# Mutating a minibinder against a Schaedlerella flavin reductase family protein

The starting design is a helical minibinder of 67 residues that rests mainly its first two helices against a flavin reductase family protein from Schaedlerella.

Target sequence: MNKKQFMDLPDGIKEEWWGFHWLEHVTAIPAPLALVTGYKENGLANGTMQSWFCFSSVKHFYCIFGSVNKYTHMYEIASGKRQLVINFPDRACLENCMATVKNNSYEIDELSASGLHYHDGSNVKAPVVEECFLNLECEVEWEKELFEGSDHVALCVRIVWESLRLGISNY

Starting design: MTKSEKMIASLYDLAIGGEPGHLEFQAKKKGMTKEEILEIAKKPKKKLNYSEENFQKFIKILDEIFA

Backbone model:
């Protein structure tokens, strides 16, 4: 008996049980969810949720994350000012962090509109989210297209400052 | 796909996924009209997240951006 083989997706039909939806379950590995922040060229704060994080400490402390779509506000920041903060939420502020997805007009402060508070980084000009328990201040080191001609990149950032709220009793 | 078709496909996916601000920003930056965006979005049949419901959602988002 021949097994059913996957082909190109039919027009207008997603292969949610036999394609990406089903395959995502097989490859699901827990990954941190974090809010990546920066200042847009107009000076207003941007926040973007990301979950593809990988860390390395060879010589310097690095994080590779993505993917980042080249048509987003975050890519403009990463390719321009090249200064970002990676902010890790706890459960108490997760919904506020998630609100940055919809509150993403260029002409708003996405963090304030989402009920978040922030201050400038100690070592970078980017927002440090006060509700998050870990903040990594970063400078963009390089970007790499996921494949030649992709509109999506992986970003490598060098972590230049950390702040960690050690006291869970502070909540 | 052409450069414009790739951009509009990406912006479509972002917008129907709940991030309309990128479409607004790029459309204004590039001086595109609602009609130009719709014409590009209609021509290439893309399988990514396409459905009648999603396309109507995209039209509503464009109407709001260009209101």
């Amino acid at each position: 008996m021949n097994k059913k083989q996957f082909m190109d997706l039919p027009d207008g039909i997603k292969e949610e049980w036999w394609g990406f939806h089903w395959l995502e379950h097989v490859t699901a590995i827990p990954a941190p969810l974090a809010l990546v922040t920066g200042y847009k060229e107009n000076g207003l704060a941007n926040g973007t949720m990301q979950s593809w994080f990988c860390f390395s400490s060879v010589k310097h402390f690095y994080c590779i994350f993505g993917s980042v779509n080249k048509y987003t506000h975050m890519y403009e920041i990463a390719s321009g000012k090249r200064q970002l903060v990676i902010n890790f939420p706890d459960r108490a502020c997760l919904e506020n962090c998630m609100a940055t997805v919809k509150n993403n007009s260029y002409e708003i402060d996405e963090l304030s509109a989402s009920g978040l508070h922030y201050h400038d980084g100690s070592n970078v000009k980017a927002p440090v989210v006060e509700e998050c328990f870990l903040n990594l201040e970063c400078e963009v080191e390089w970007e790499k297209e996921l494949f030649e001609g992709s509109d999506h990149v992986a970003l490598c950032v060098r972590i230049v400052w950390e702040s960690l709220r050690l006291g869970i009793s502070n909540y | 796909m052409t450069k414009s078709e790739k951009m509009i496909a990406s912006l479509y996916d972002l917008a129907i996924g709940g991030e309309p601000g990128h479409l607004e920003f790029q459309a204004k930056k590039k001086g595109m009209t609602k009609e130009e965006i719709l014409e590009i979005a209609k021509k290439p049949k893309k399988k990514l997240n396409y459905s009648e419901e999603n396309f109507q959602k995209f039209i509503k988002i464009l109407d709001e951006i260009f209101a």

On binder helix 1, Met7 and Ser10 lie against target Tyr71, and Leu14 meets target Thr72. The binder's loop residue Glu19 touches target Val101. On helix 2, Gly21, His22 and Glu24 hydrogen-bond to the target loop carrying Asn104 and Ser105, while His22 and Phe25 cover the surface around target His73.

Every structure and binding outcome here comes from computation, not measurement. Each variant is compared with the parent sequence, the best binder design so far.

## 1. Gly18Val

Gly18, in a binder loop, grazes target Val101 and Lys102. Does Gly18Val leave the target bound more firmly in the model?

Result: No, less firmly, as predicted. The variant cannot be placed reliably on the target, so its contacts are unknown. The loop may need glycine's flexibility or small size.

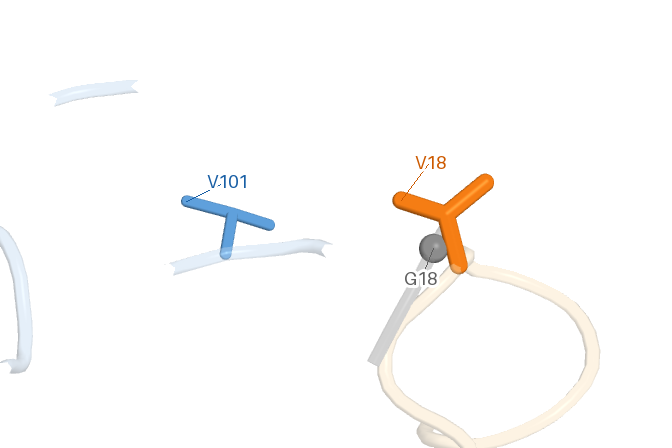
Gly18Val near target Val101, with the old residue gray, the new one orange and the target's residues blue. These views use one predicted model apiece and draw its polar contacts as dashes; only those that persist from model to model count as bonds in the text.

## 2. Phe25Trp

Phe25, on helix 2, rests against target His73, Glu76 and Tyr106. Should we expect Phe25Trp to boost binding?

Result: Yes, a boost is predicted, and the mutation is kept. Tryptophan retains those partners and adds target Thr72, although binder Glu24 loses its hydrogen bond to target Ser105. The larger ring probably covers this patch more fully.

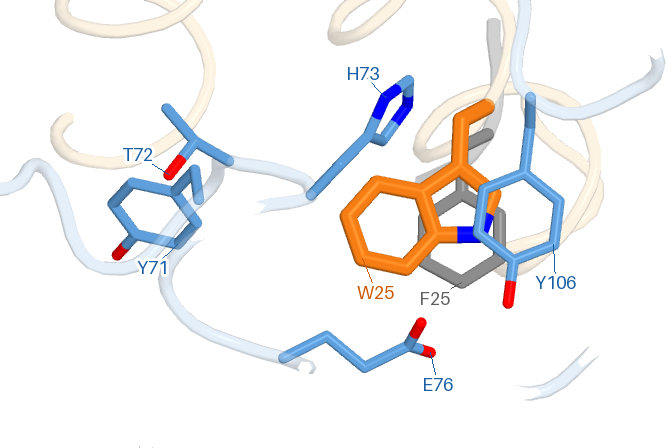
Phe25Trp with target Tyr71, Thr72, His73, Glu76 and Tyr106.

## 3. Leu11Ile + Leu48Ile + Asn49Met

Leu11 on helix 1 brushes target Tyr71. Leu48 on helix 3 touches target Glu16, which also hydrogen-bonds to the backbone of binder loop residue Asn49. Does mutating all three strengthen, weaken or preserve predicted binding?

Result: It preserves it, by this estimate, and the parent sequence stays. Ile11 settles against target Tyr71, Ile48 adds target Gly19 and His21, and binder Ser10 bonds to target Asn69. However, Met49 has no lasting partner and binder Leu14 leaves target Thr72, so gains and losses may cancel.

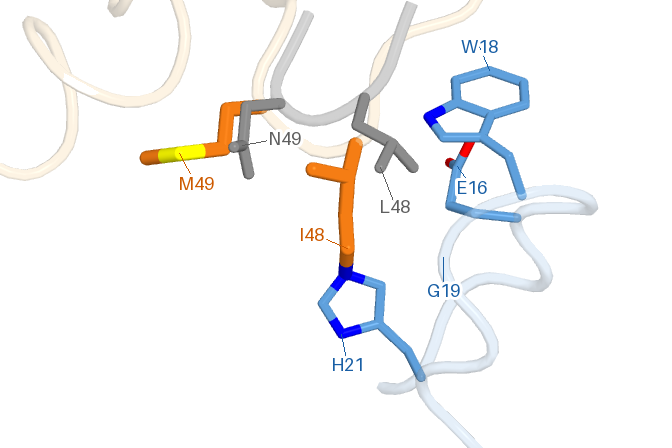
Leu48Ile + Asn49Met with target Glu16, Trp18, Gly19 and His21.

## 4. Thr2Ser

Thr2, near the binder's amino terminus, makes no persistent target contact. Is predicted binding weaker or stronger with Thr2Ser?

Result: Neither, so threonine stays. Serine is equally unengaged, and the missing methyl group seems immaterial.

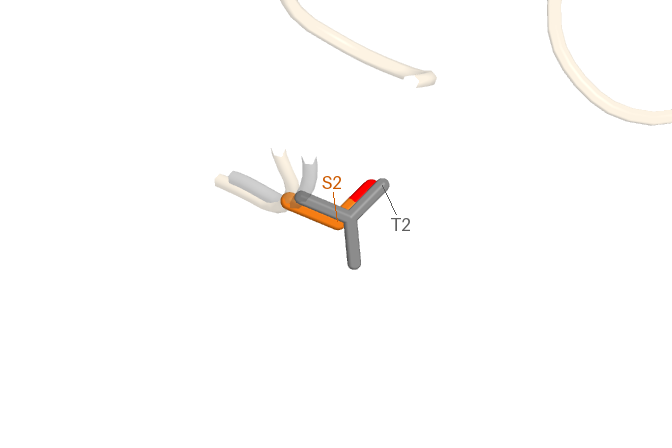
Thr2Ser, with no target residue near enough to draw.

## 5. Gln26Trp

Gln26, on helix 2, hydrogen-bonds to the backbone of target Tyr71. Is Gln26Trp expected to gain or lose affinity?

Result: It is expected to gain affinity, and it joins the parent sequence. Tryptophan keeps the bond and also packs against that tyrosine. Its indole offers both a hydrogen-bond donor and a broad aromatic face, which plausibly explains the gain.

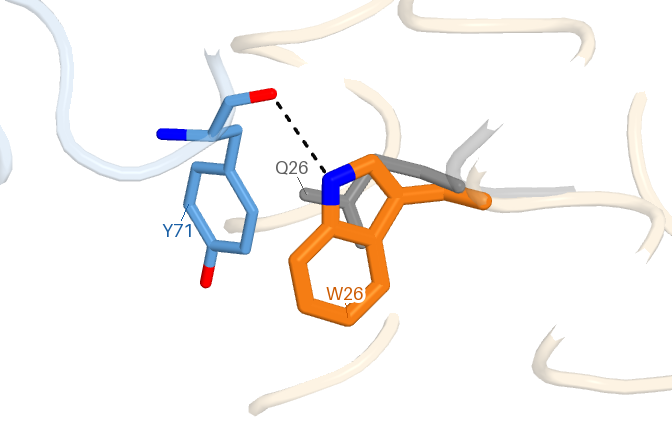
Gln26Trp beside target Tyr71.

## 6. Met7Leu

Met7, on helix 1, leans on target Tyr71. Does Met7Leu hold the target more firmly in the model?

Result: No, just as firmly in the model, and methionine stays. Leucine meets the same tyrosine, suggesting that either hydrophobic side chain serves.

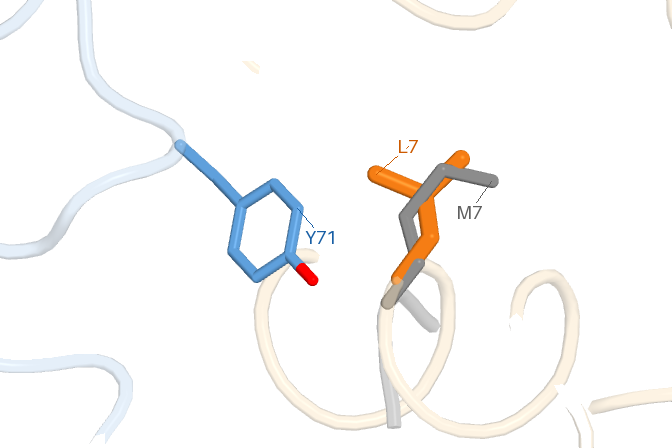
Met7Leu beside target Tyr71.

## 7. Leu14Asn

Leu14, on helix 1, now packs against target Asn69 and Thr72. Should we expect a boost in binding from Leu14Asn?

Result: No, expect a decline. Asparagine only skims both residues, and binder His22 loses its hydrogen bond to target Asn104. A polar amide probably cannot replace leucine's nonpolar packing, so leucine is retained.

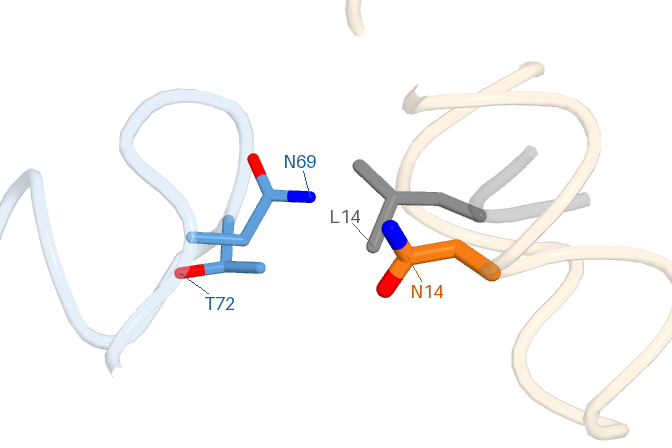
Leu14Asn with target Asn69 and Thr72.

## 8. Pro20Asn

Pro20 begins helix 2, in faint contact with target Lys102 and Asn104. What is your estimate: does Pro20Asn strengthen, weaken or preserve predicted binding?

Result: Predicted binding is preserved, and the parent sequence stands. Asparagine merely grazes target Asn104, apparently trading one marginal contact for another.

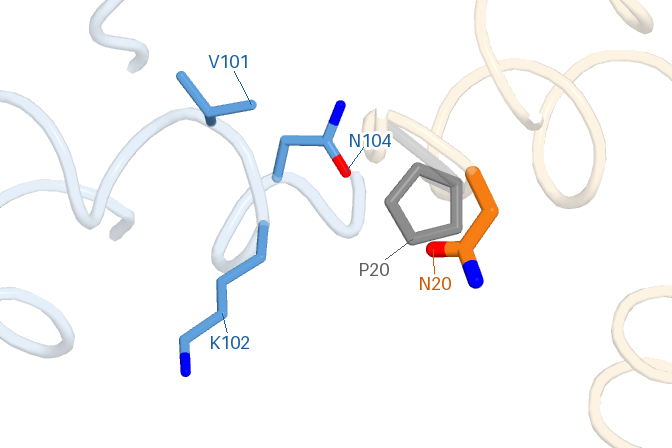
Pro20Asn with target Val101, Lys102 and Asn104.

## 9. Glu19Thr

The binder's loop residue Glu19 sits against target Val101. Weaker or stronger: modelled binding with Glu19Thr?

Result: Neither, and glutamate remains. Threonine touches target Val101 and Asn104, while binder His22 loses its bond to the latter. The negative charge seems dispensable here.

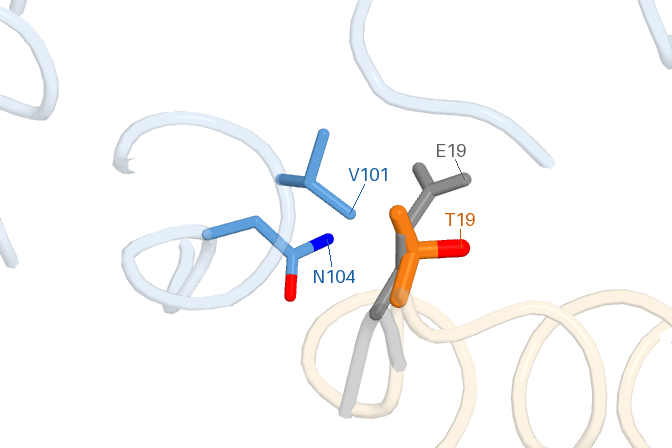
Glu19Thr with target Val101 and Asn104.

## 10. Ser10Asn

Ser10, on helix 1, touches target Tyr71 and hydrogen-bonds to target Asp151. Is Ser10Asn likely to gain or lose predicted affinity?

Result: A gain is predicted, and the mutation is carried forward. Asparagine hydrogen-bonds to target Asn69 and Asp151 and packs against both, as well as Tyr71. Its longer reach probably lets it bridge the two target loops. Elsewhere, binder Leu48 picks up target His21.

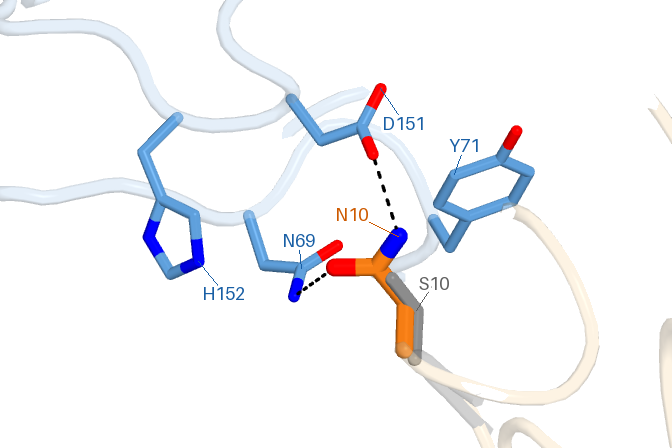
Ser10Asn with target Asn69, Tyr71, Asp151 and His152.

## 11. Leu11Ile + Glu19Ile + Leu48Gln

Binder Leu11 skims target Tyr71, while binder Glu19 and Leu48 rest on target Val101 and His21, respectively. Do these mutations together give a firmer predicted hold?

Result: No, the predicted hold is less firm, and none is kept. Ile19 still meets target Val101, but Ile11 and Gln48 lack stable contacts. Binder Lys6 also loses its bond to target Gly149, and binder Leu14 its packing on target Asn69. No single mutation can be blamed.

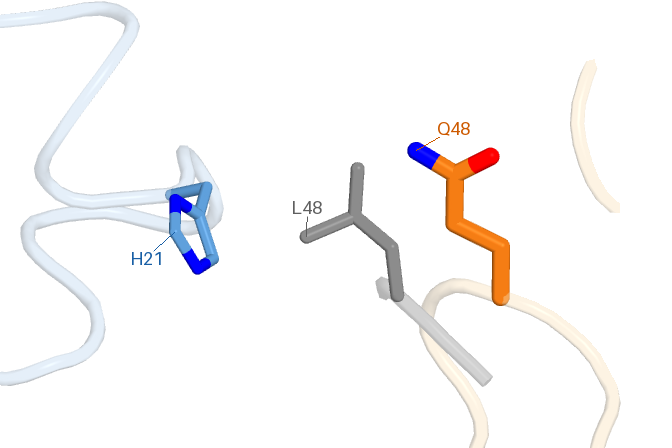
Leu48Gln near target His21.

## 12. Asp13Ser

Asp13, on helix 1, has no regular partner on the target. Should we expect Asp13Ser to boost binding?

Result: No, expect no change, and the parent sequence stays. Serine finds no partner either, which probably explains the indifference.

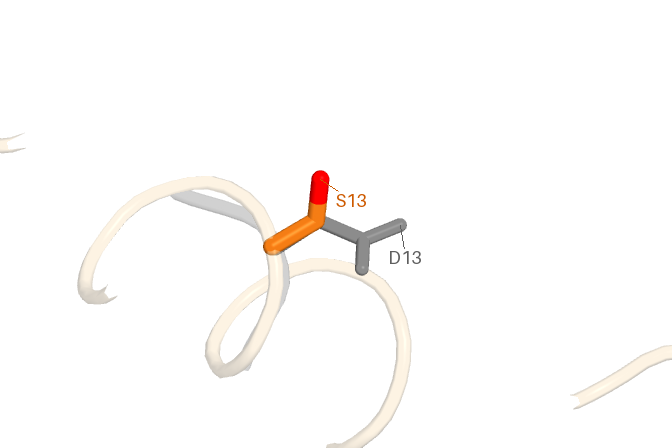
Asp13Ser, with no target residue within drawing range.

## 13. Gly21Ser

Binder Gly21, early in helix 2, hydrogen-bonds through its backbone to target Asn104. Would you estimate that Gly21Ser strengthens, weakens or preserves modelled binding?

Result: It weakens it greatly, by this estimate, so glycine stays. Serine hydrogen-bonds to target Asn104, including its backbone, binder Leu14 gains target Tyr71, and binder His22 adds a bond to target His73. Yet binder Glu19 and Trp25 lose target Val101 and Thr72, respectively. These contacts hardly explain so large a drop, though a side chain here may crowd the helix out of position.

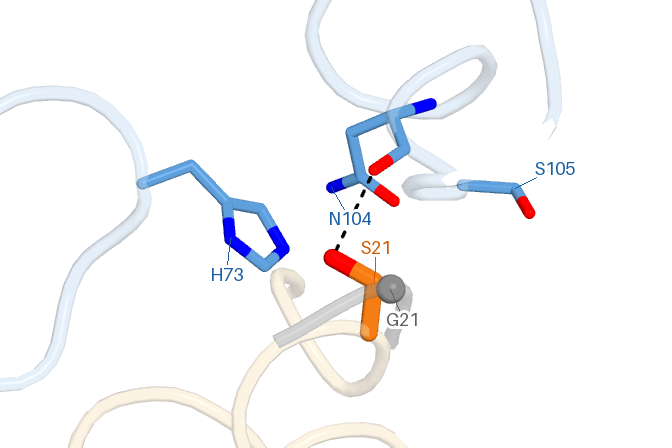
Gly21Ser with target His73, Asn104 and Ser105.

## 14. His22Val

His22, on helix 2, lies against target Thr72 and His73 and hydrogen-bonds to the latter's backbone. Is computed binding weaker or stronger with His22Val?

Result: Weaker, as computed, and histidine is retained. Valine touches both residues but its side chain cannot hydrogen-bond, and binder Trp25 slips off target Thr72. Packing alone appears insufficient here.

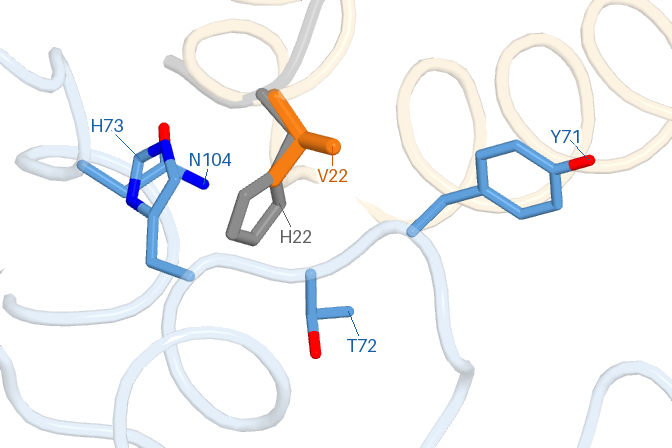
His22Val with target Tyr71, Thr72, His73 and Asn104.

## 15. Glu24Leu

Glu24, on helix 2, now only brushes target Ser105. Is Glu24Leu expected to gain or lose affinity?

Result: It is expected to lose much of its affinity and is dropped. No dependable bound arrangement emerges. Glutamate's faint contact does not explain this, although its charge or polarity may matter.

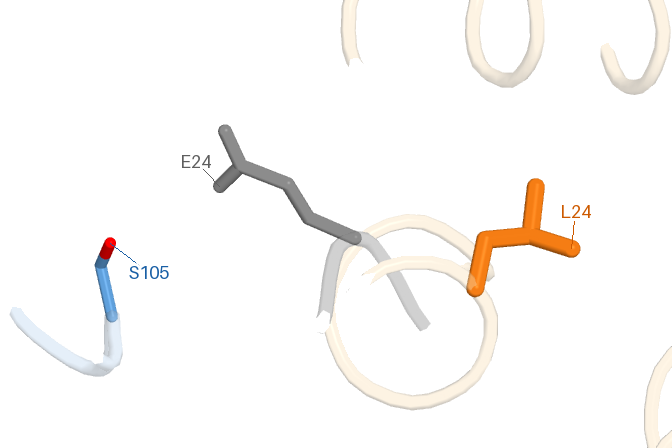
Glu24Leu near target Ser105.

## 16. Lys6Arg + Asp13Ser + Pro20Lys

Lys6, on helix 1, forms a salt bridge with target Asp151 and bonds to the backbone of target Gly149. Binder Asp13 is unengaged, and binder Pro20 grazes target Lys102 and Asn104. Is this variant predicted to bind more firmly than the parent sequence?

Result: Yes, firmer binding is predicted, and all three mutations are kept. Arg6 retains only the salt bridge, Ser13 remains free, and the Lys20 backbone hydrogen-bonds to target Asn104. Binder Glu19 also gains that asparagine, while binder Leu48 leaves target His21. Replacing proline frees a backbone NH, which may help, but Pro20Asn did so without benefit. Asp13Ser alone was neutral, and the credit belongs to the combination.

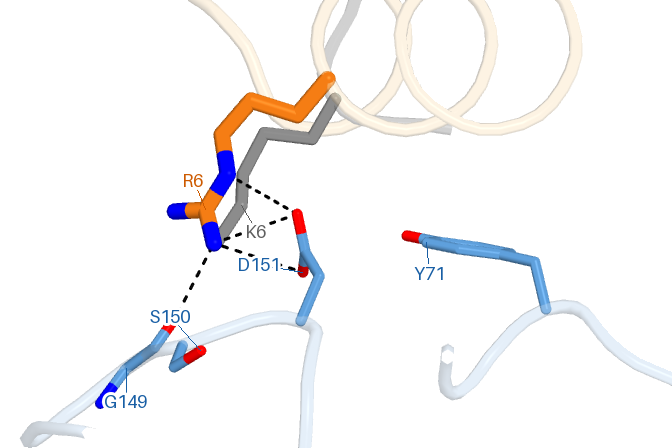
Lys6Arg with target Tyr71, Gly149, Ser150 and Asp151.

## What this target wants from a binder

The best design carries Lys6Arg + Ser10Asn + Asp13Ser + Pro20Lys + Phe25Trp + Gln26Trp. It is predicted to bind far better than the starting design, with a confidently modelled interface.

Final design: MTKSERMIANLYSLAIGGEKGHLEWWAKKKGMTKEEILEIAKKPKKKLNYSEENFQKFIKILDEIFA

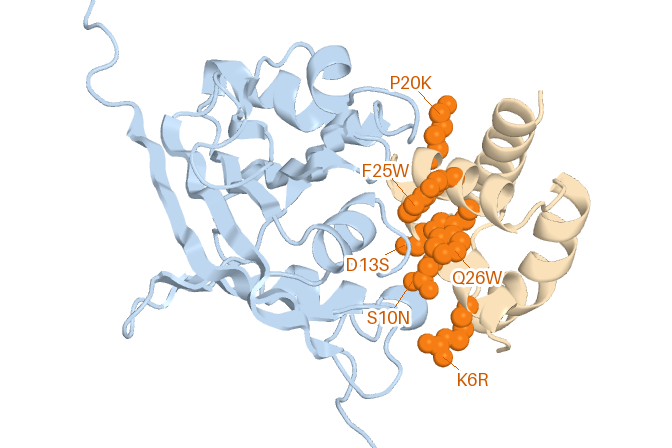
The final complex, with the target pale blue, the binder pale orange and side chains that differ from the start as orange spheres.

On binder helix 1, the predictions favor asparagine at position 10, bridging target Asn69 and Asp151, supported by a positive residue at 6 and hydrophobic residues at 7 and 14. On helix 2, they favor tryptophans at 25 and 26, covering target Tyr71 to His73, Glu76 and Tyr106, and histidine at 22 to combine packing with a hydrogen bond. The binder backbone at 20 and 21 engages target Asn104.

Binder positions 2, 7, 13, 19 and 20 tolerate the single mutations tried. The predictions argue against enlarging binder Gly18 or Gly21, making Leu14 polar, or making His22 or Glu24 aliphatic. A residue with little visible contact is not necessarily free to change, and extra hydrogen bonds do not guarantee better predicted binding.